# Substitutions in a nanobody modelled against a bacterial heptose adenylyltransferase

The target was D-glycero-beta-D-manno-heptose 1-phosphate adenylyltransferase, a bacterial enzyme. The site combined a largely nonpolar surface, including Leu32, Phe71, Ile79 and Ala82, with the acidic residues Glu75, Glu78 and Glu84 and a C-terminal stretch bearing Ile149, Ile152, Val153 and Phe156.

Target sequence: MKIRESSPALRDELSQRPAEKIVFTNGVFDLLHPGHIQLLQYAREQGDILVVGVNDDASVRRLKGEKRPLFPLNERMEILAALECVDFVVPFSEDTPLQLIQALGNIDVLVKGGDYAPGQVVGRQEVEGRGGKLCLFKLAEKYSTSALIDKIVKNF

Starting nanobody sequence: QVQLVESGGGLVQTGDSLRLSCAASGRTSLIILMGWFRQAPGKERELVAAILWSSGLTYYADFAKGRFTISRDNAKNMLYLRMSSLKPEDTAVYYCAAKVYYIRGNTLSYKIYWGQGTQVTVSS

The two are predicted to dock like this:
Amino acid sequence: MKIRESSPALRDELSQRPAEKIVFTNGVFDLLHPGHIQLLQYAREQGDILVVGVNDDASVRRLKGEKRPLFPLNERMEILAALECVDFVVPFSEDTPLQLIQALGNIDVLVKGGDYAPGQVVGRQEVEGRGGKLCLFKLAEKYSTSALIDKIVKNF
Amino acid sequence: QVQLVESGGGLVQTGDSLRLSCAASGRTSLIILMGWFRQAPGKERELVAAILWSSGLTYYADFAKGRFTISRDNAKNMLYLRMSSLKPEDTAVYYCAAKVYYIRGNTLSYKIYWGQGTQVTVSS
């Protein structure tokens, strides 16, 4: 099953795959759009196993405000798990994925989307300190939630 | 697969109120958006109102603003349209629709599921 809780059991399962590169990326993934798909496909191409960290509803409310998320965690995770390129979906309650990255342990590639500077990426030092690397993915187009909703409604 | 069944249509008089219901069943966790459409004789089907399923954010056609209210009950998988101050121009077949994520491999698209419709007739 792709949807997993962060646990010692998950960490052990991943560590029993030493020949496979583990890729991690994270996000809110509130309303999926082509940019999310491009990011996730890029991330999967960097290794053999893609683990996607997903903010829980309370974490999203703290980061984005009380009107978010538009979709509850269980739905956001179910949709992500339906993608062929996603191998594991793991929720986290903190404001950043740092504790999840630490709990997973053996991440070979950290992928971050958007226009981040390398020093701004949470978990970079943890992953690079264990011999892994950071890959930055820049979307060709900017996406906004309100514009996407308007398009989805208009094309209804 | 999502199945949609409307109810609540009928014959009413100008100025009356009416509540339409739509029961959704099947894979409802993938529903993004639900809405009501209507089609009068000789006219194209037109959006009446839509609601983002999980958040409850609503959108209305101009003719519906102030007179119609879309709502939902996620626990019961029910969509509603309360229509008030009805006019003869509101006479139409009203359809429930759901816009649903459709994922195949890594391709994200949408499917629209339709109910069979319920007749609303507003007499003078």
């Amino acid at each position: 099953m792709k949807i997993r809780e962060s646990s010692p059991a998950l960490r052990d399962e991943l560590s029993q795959r030493p020949a496979e590169k583990i890729v991690f990326t994270n996000g809110v993934f509130d309303l999926l759009h082509p940019g999310h798909i491009q990011l996730l496909q890029y991330a999967r191409e960097q290794g053999d196993i893609l683990v996607v960290g997903v903010n829980d509803d309370a974490s999203v409310r703290r980061l984005k405000g009380e009107k978010r998320p538009l979709f509850p965690l269980n739905e956001r995770m179910e949709i992500l798990a339906a993608l062929e390129c996603v191998d594991f979906v793991v929720p986290f309650s903190e404001d950043t994925p740092l504790q999840l990255i630490q709990a997973l342990g053996n991440i070979d590639v950290l992928v971050k989307g958007g226009d981040y500077a390398p020093g701004q990426v949470v978990g970079r030092q943890e992953v690079e300190g264990r011999g892994g690397k950071l890959c930055l993915f820049k979307l060709a187009e900017k996406y906004s939630t309100s514009a996407l909703i308007d398009k989805i409604v208009k094309n209804f | 697969q999502v199945q949609l069944v409307e109810s609540g249509g009928g014959l009413v008089q100008t100025g009356d109120s009416l509540r339409l219901s739509c029961a959704a069943s099947g894979r409802t966790s993938l529903i993004i958006l639900m809405g009501w459409f209507r089609q009068a004789p000789g006219k194209e089907r037109e959006l009446v109102a839509a609601i983002l399923w999980s958040s409850g954010l609503t959108y209305y056609a101009d003719f519906a603003k102030g007179r119609f209210t879309i709502s939902r009950d996620n626990a019961k998988n029910m969509l509603y349209l309360r229509m008030s101050s009805l006019k003869p121009e509101d006479t139409a077949v009203y359809y429930c629709a759901a816009k649903v994520y459709y994922i195949r491999g890594n391709t994200l698209s949408y499917k629209i599921y339709w109910g069979q419709g319920t007749q609303v007739t507003v007499s003078s």

Residues are numbered sequentially along each chain, without an antibody numbering scheme. All structures and binding effects described here were computed, and none was measured.

In the starting model, the nanobody's first binding loop, CDR1, reached target Glu78 and Phe71, while CDR2 met Leu70, Phe71 and Glu75. CDR3 ran across Leu32 and Ile79 to Glu84 and Cys85. All three loops also touched the target's C-terminal stretch, where framework residues helped enclose Phe156. Each trial was made from, and compared with, the best design so far, called the working design.

## Trial 1: p.Ser55Ala

With p.Ser55Ala in CDR2, the modelled interface improved. Serine had rested against target Leu70. Alanine kept that contact and added a hydrogen bond between the two backbones. A methyl group suits a leucine neighbour, and removing the hydroxyl may have let the loop settle closer. This variant became the working design.

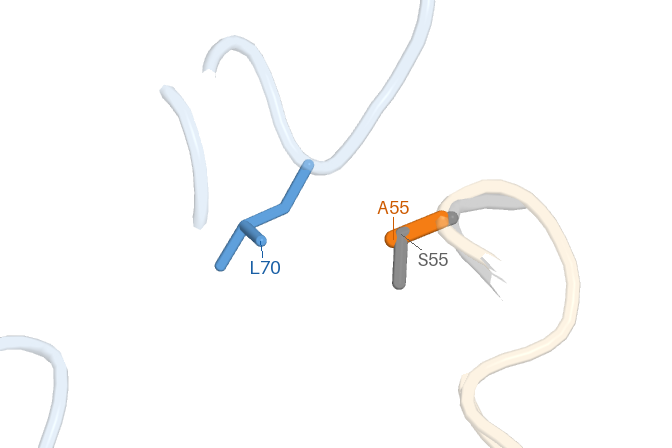
The p.Ser55Ala substitution beside target Leu70, with the old side chain gray, the new one orange and target residues blue. Dashes in these pictures mark polar contacts in a single prediction; only those that persist from model to model count as bonds in the text.

## Trial 2: p.Thr107Ile

The CDR3 substitution p.Thr107Ile left predicted affinity essentially unchanged. Neither threonine nor isoleucine engaged the target consistently, so the extra hydrophobicity apparently had no partner. Elsewhere, binder Tyr59 lost contact with target Ile149 at no evident cost. The substitution was not kept.

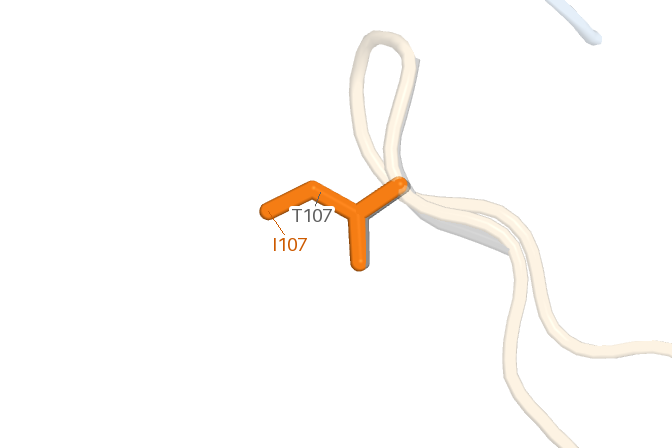
The p.Thr107Ile substitution, with no target residue near enough to be drawn.

## Trial 3: p.Arg27His/p.Asn106Leu/p.Ile112Ser

Predicted affinity was lower for p.Arg27His/p.Asn106Leu/p.Ile112Ser. In CDR1, Arg27 had formed a salt bridge with target Glu78, whereas histidine found no lasting partner. In CDR3, Leu106 still lay against target Gln41, Glu84 and Cys85, but it lacked the amide through which asparagine had hydrogen-bonded to the backbone of Glu84 and Cys85. Ser112 only grazed target Phe156, which isoleucine had helped cover.

New contacts with target Leu31 and Leu32 came with further losses at Leu70, Phe71 and Phe156. Any of the substitutions could have contributed to the decline, and none was retained.

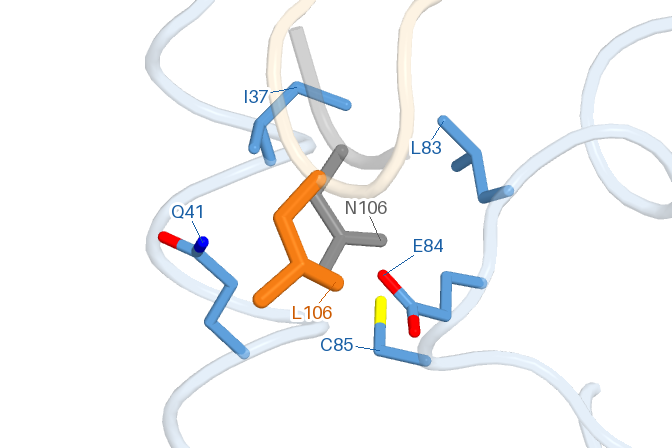
The p.Asn106Leu substitution among target Ile37, Gln41, Leu83, Glu84 and Cys85.

## Trial 4: p.Tyr110His

After p.Tyr110His in CDR3, the modelled interface was about as good as before. Histidine leaned against target Ile152 as tyrosine had, although binder Lys99 lost its packing with that residue. The smaller ring seemed an adequate replacement without offering an advantage, and Tyr110 stayed.

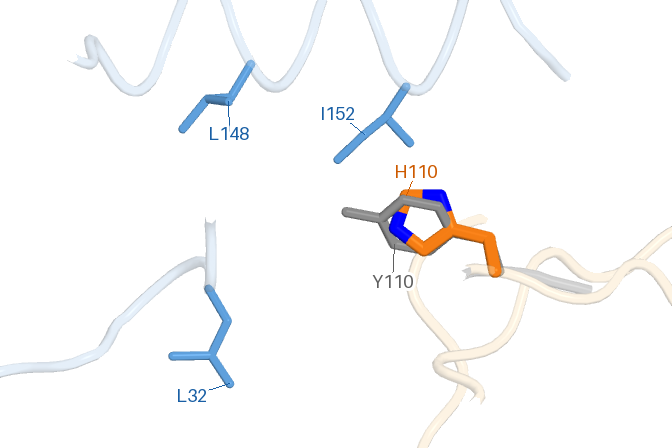
The p.Tyr110His substitution near target Leu32, Leu148 and Ile152.

## Trial 5: p.Ala50Phe/p.Asn106Tyr

The pair p.Ala50Phe/p.Asn106Tyr made the modelled interface deteriorate sharply. Ala50 in CDR2 had bordered target Phe156. Phenylalanine instead met Val153, and binder Leu33 lost its own contact there, suggesting crowding. Tyr106 remained beside target Gln41, Glu84 and Cys85 but gave up asparagine's hydrogen bonds to the backbone. The two effects could not be separated, and the variant was discarded.

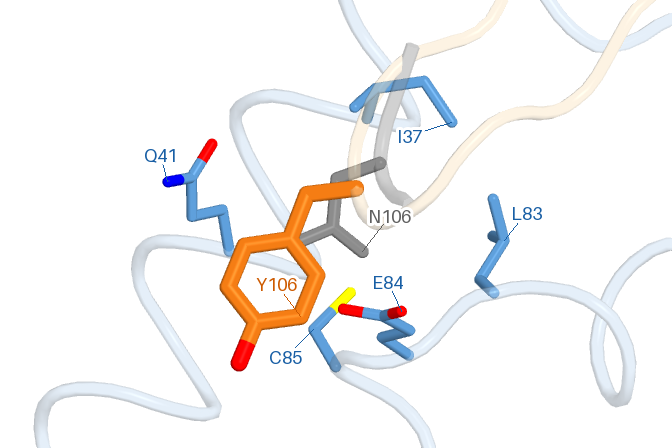
The p.Asn106Tyr substitution with target Ile37, Gln41, Leu83, Glu84 and Cys85.

## Trial 6: p.Tyr59Asn/p.Gly105Ser/p.Asn106Tyr

For p.Tyr59Asn/p.Gly105Ser/p.Asn106Tyr, predicted affinity was far lower. The variant could not be placed reliably on the target, so its contacts were unknown. In the working design, Tyr59 of CDR2 covered target Ile149 and Val153, Gly105 made a backbone hydrogen bond with Glu84, and Asn106 bonded to the backbone of Glu84 and Cys85. Losing an aromatic surface while altering this CDR3 segment may have weakened separate anchors at once. The working design stood.

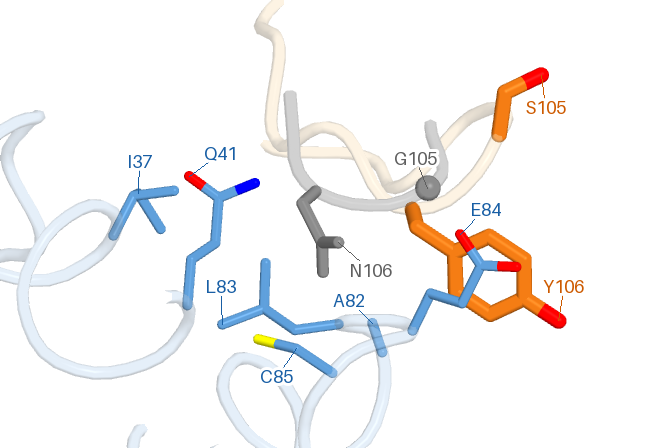
The p.Gly105Ser and p.Asn106Tyr substitutions, superimposed on the earlier design's pose, near target Gln41, Ala82, Glu84 and Cys85.

## Trial 7: p.Asn106Asp

On its own, p.Asn106Asp made no appreciable difference to predicted affinity. Aspartate, nearly the same shape as asparagine, preserved the packing with target Gln41, Glu84 and Cys85 and the hydrogen bonds to the backbone. It also brought a negative charge near Glu84, and binder Tyr59 slipped off target Ile149. Shape and hydrogen bonding therefore seemed more important here than neutrality. With nothing gained, Asn106 remained.

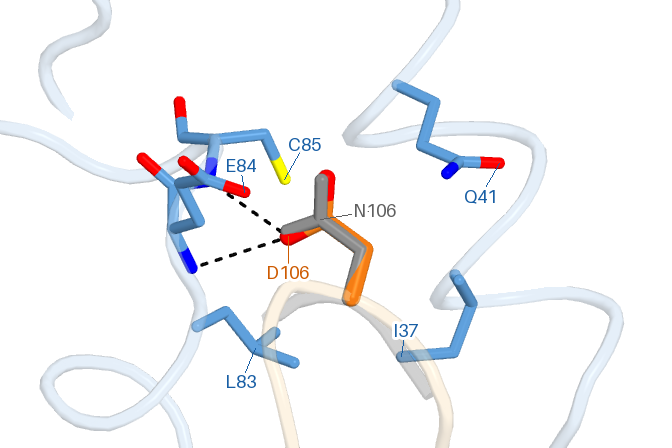
The p.Asn106Asp substitution beside target Gln41, Glu84 and Cys85.

## Trial 8: p.Ala55Ile/p.Gly105Trp/p.Asn106Arg

Combining p.Ala55Ile/p.Gly105Trp/p.Asn106Arg gave a much lower predicted affinity. No dependable binding orientation emerged. Each replaced residue had been small and hydrogen-bonded to the target backbone, Ala55 at Leu70 and Gly105 and Asn106 around Glu84. Bulkier side chains plausibly prevented such close approach, even though arginine might seem suited to a nearby glutamate. No single cause could be identified, and the set was dropped.

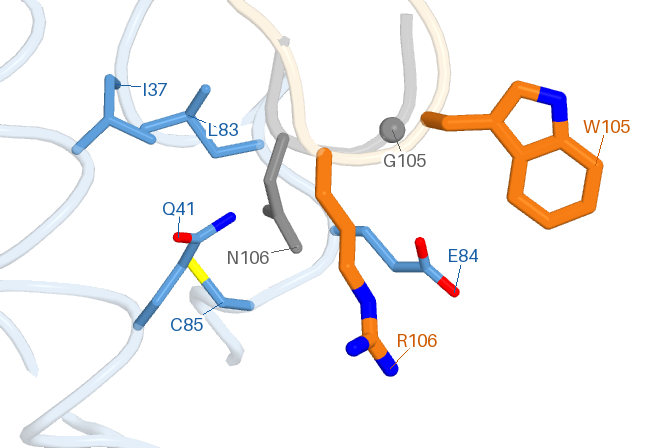
The p.Gly105Trp and p.Asn106Arg substitutions with target Ile37, Gln41, Leu83, Glu84 and Cys85.

## Trial 9: p.Tyr101Trp/p.Tyr102Asp/p.Thr107Ile

The modelled interface improved with p.Tyr101Trp/p.Tyr102Asp/p.Thr107Ile, all in CDR3. Tyr101 had touched target Leu32 and Ile79 and hydrogen-bonded to the Leu32 backbone. Tryptophan gave up that bond but spread its larger ring across Leu31 as well. Positions 102 and 107 had no persistent target partner before or after. Meanwhile, binder Ser54 left target Phe71, and Ala55 lost its backbone bond to Leu70.

Broader nonpolar coverage by Trp101 was a plausible explanation, especially as p.Thr107Ile alone had been neutral, but its contribution was not isolated. All three substitutions entered the working design.

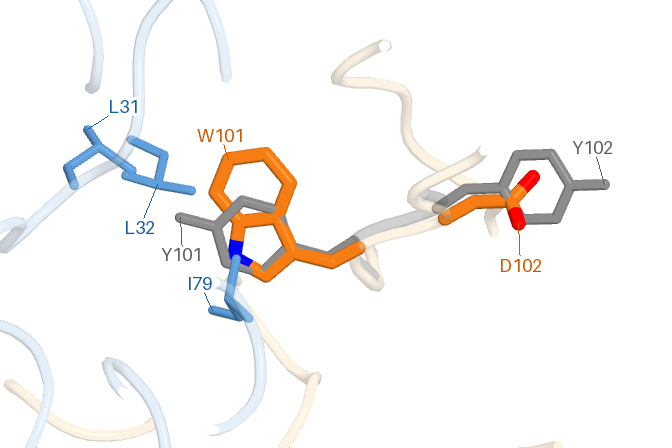
The p.Tyr101Trp and p.Tyr102Asp substitutions with target Leu31, Leu32 and Ile79.

## Trial 10: p.Ala55Leu

Introducing p.Ala55Leu lowered predicted affinity. Leucine touched target Leu70 just as alanine had, but binder Ile32 lost contact with neighbouring Phe71. The larger side chain may have nudged the loops away from this patch. Together with the serine result, this suggested that position 55 favored a residue both small and nonpolar, and alanine was kept.

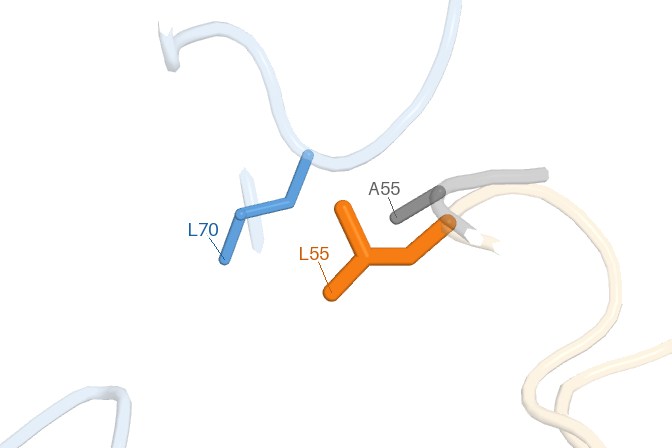
The p.Ala55Leu substitution beside target Leu70.

## Trial 11: p.Leu30Phe/p.Val100Ala

Predicted affinity was higher with p.Leu30Phe/p.Val100Ala. In the working design, Leu30 of CDR1 had lain against target Glu78 and Ile79, and phenylalanine extended this coverage to Ala82. Position 100 in CDR3 made no regular target contact as either valine or alanine. The gain came despite losing the salt bridge from binder Arg27 to target Glu78 and the contact between binder Ile103 and target Leu83.

The aromatic ring may have fitted the helix surface better, although an indirect effect of Ala100 could not be excluded. Both substitutions were carried forward.

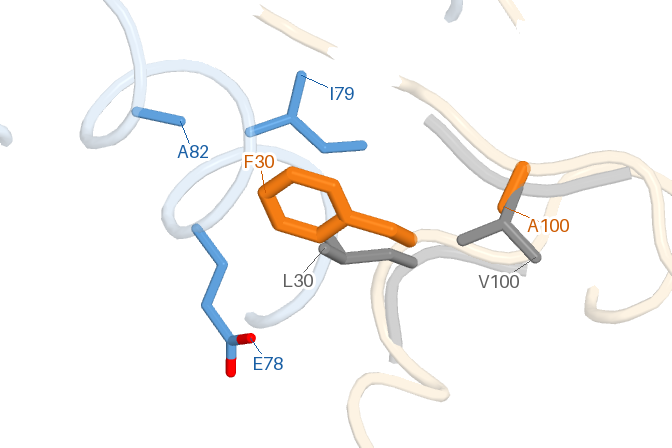
The p.Leu30Phe and p.Val100Ala substitutions with target Glu78, Ile79 and Ala82.

## Trial 12: p.Trp101Arg

Under p.Trp101Arg, the modelled interface deteriorated. Arginine retained target Ile79 but abandoned Leu31 and Leu32, and binder Leu108 withdrew from target His33 and Ile37. Contacts gained by binder Leu47 and Ile103 did not compensate. A flexible, charged side chain appeared poorly suited to a nonpolar patch that had accommodated tyrosine and tryptophan. The working design retained Trp101.

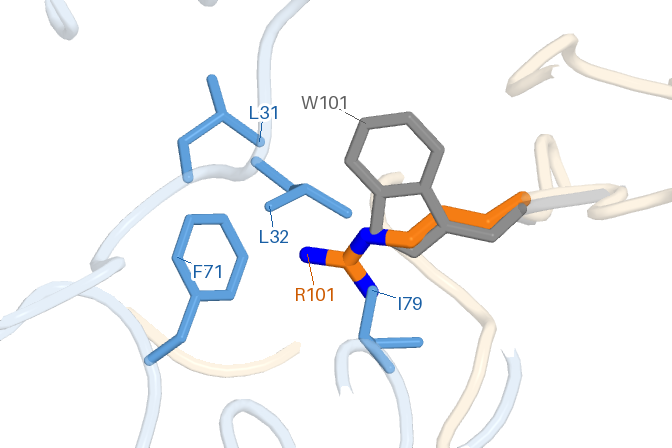
The p.Trp101Arg substitution among target Leu31, Leu32, Phe71 and Ile79.

## Trial 13: p.Ala98Tyr

A large fall in predicted affinity followed p.Ala98Tyr in CDR3. Both residues made only glancing contact with target Phe156, so the direct contacts did not explain the result. Binder Leu47 gained contact with Phe156, while Ser29 lost its hydrogen bond to target Glu78 and Leu108 left target His33. These scattered changes suggested that bulk at the base of CDR3 disturbed the arrangement of the loops. The substitution was rejected.

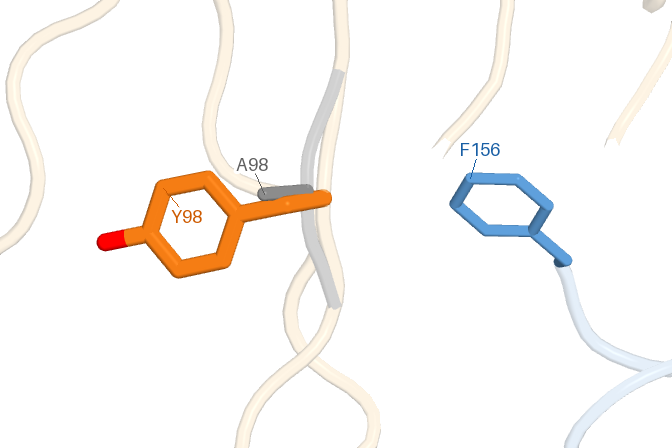
The p.Ala98Tyr substitution near target Phe156, with the old binder superimposed on the new pose.

## Trial 14: p.Ala97Ser/p.Ala98Leu/p.Asn106Asp

With p.Ala97Ser/p.Ala98Leu/p.Asn106Asp, the modelled interface deteriorated markedly. Ser97 still met target Phe156, and Leu98, like alanine, only brushed it. Asp106 kept its bonds to the target backbone and added one to Gln41, again placing its charge near Glu84. Binder Ile103 gained target Ile79, but CDR1 lost interactions with Glu78, Phe71 and Val153.

Because Asp106 had been tolerated in an earlier design, the changes at 97 and 98 were the likelier cause, consistent with limited room at 98. None was adopted.

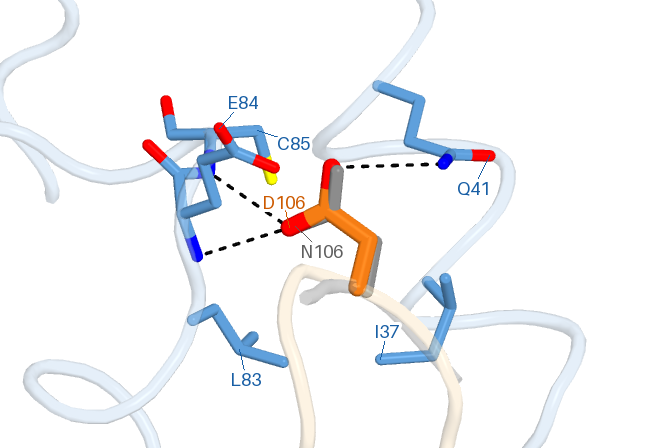
The p.Asn106Asp substitution with target Ile37, Gln41, Leu83, Glu84 and Cys85.

## Trial 15: p.Phe30Ser/p.Leu33Phe

The CDR1 pair p.Phe30Ser/p.Leu33Phe left predicted affinity far lower. Ser30 failed to maintain phenylalanine's contacts with target Glu78, Ile79 and Ala82. Phe33 added Ile149 and Ile152 to leucine's partners, Val153 and Phe156, and binder Ile32 and Leu52 also gained contacts. However, binder Lys99 lost its hydrogen bond to the target Ile152 backbone, and Trp101 left Leu31 and Leu32. Lost coverage at 30, crowding at 33, or both may have outweighed the gains. The working design was unchanged.

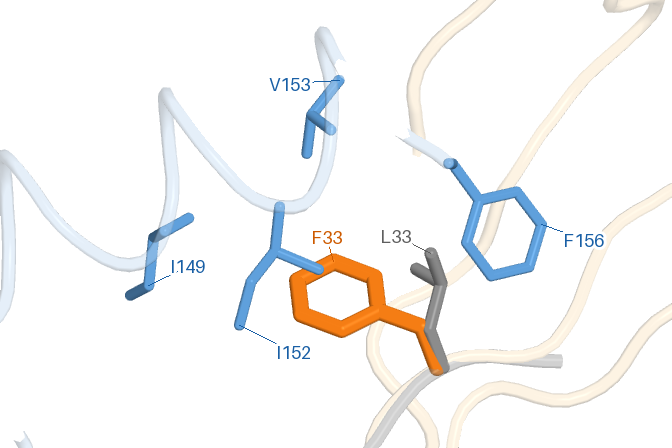
The p.Leu33Phe substitution against target Ile149, Ile152, Val153 and Phe156.

## The final design

The best design came from trial 11 and carried p.Leu30Phe/p.Ser55Ala/p.Val100Ala/p.Tyr101Trp/p.Tyr102Asp/p.Thr107Ile. Its predicted affinity was far higher than that of the starting nanobody, and its interface was modelled with confidence.

Final nanobody sequence: QVQLVESGGGLVQTGDSLRLSCAASGRTSFIILMGWFRQAPGKERELVAAILWSAGLTYYADFAKGRFTISRDNAKNMLYLRMSSLKPEDTAVYYCAAKAWDIRGNILSYKIYWGQGTQVTVSS

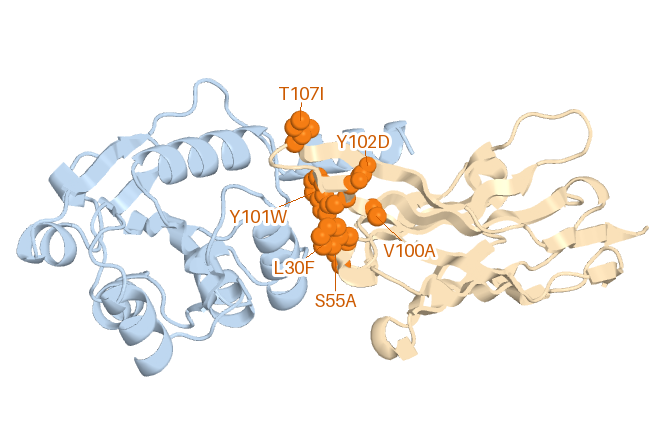
The final complex, with the target pale blue, the nanobody pale orange and side chains that differ from the start as orange spheres.

## What the predictions favored at this site

The predictions favored aromatic side chains over the target's central nonpolar surface: binder Trp101 on Leu31, Leu32 and Ile79, and Phe30 on Glu78, Ile79 and Ala82, although each arrived with other substitutions. Target Phe156 remained enclosed by binder Leu33, Phe37, Ala50, Ala97, Lys99 and Ile112.

Close approaches favored small residues, namely Ala55 beside target Leu70, and Gly105 with asparagine or aspartate at 106 along the Glu84 and Cys85 backbone. Binder Ser29 and Ser54 supplied hydrogen bonds to target Glu78 and Glu75, whereas the Arg27 salt bridge appeared dispensable. Positions 107 and 110 tolerated the replacements tried.

The clearest changes to avoid were bulk at 98, leucine at 55 and arginine at 101. On weaker evidence from combined substitutions, the predictions also disfavored serine at 30 and larger residues at 33, 50, 105 and 106.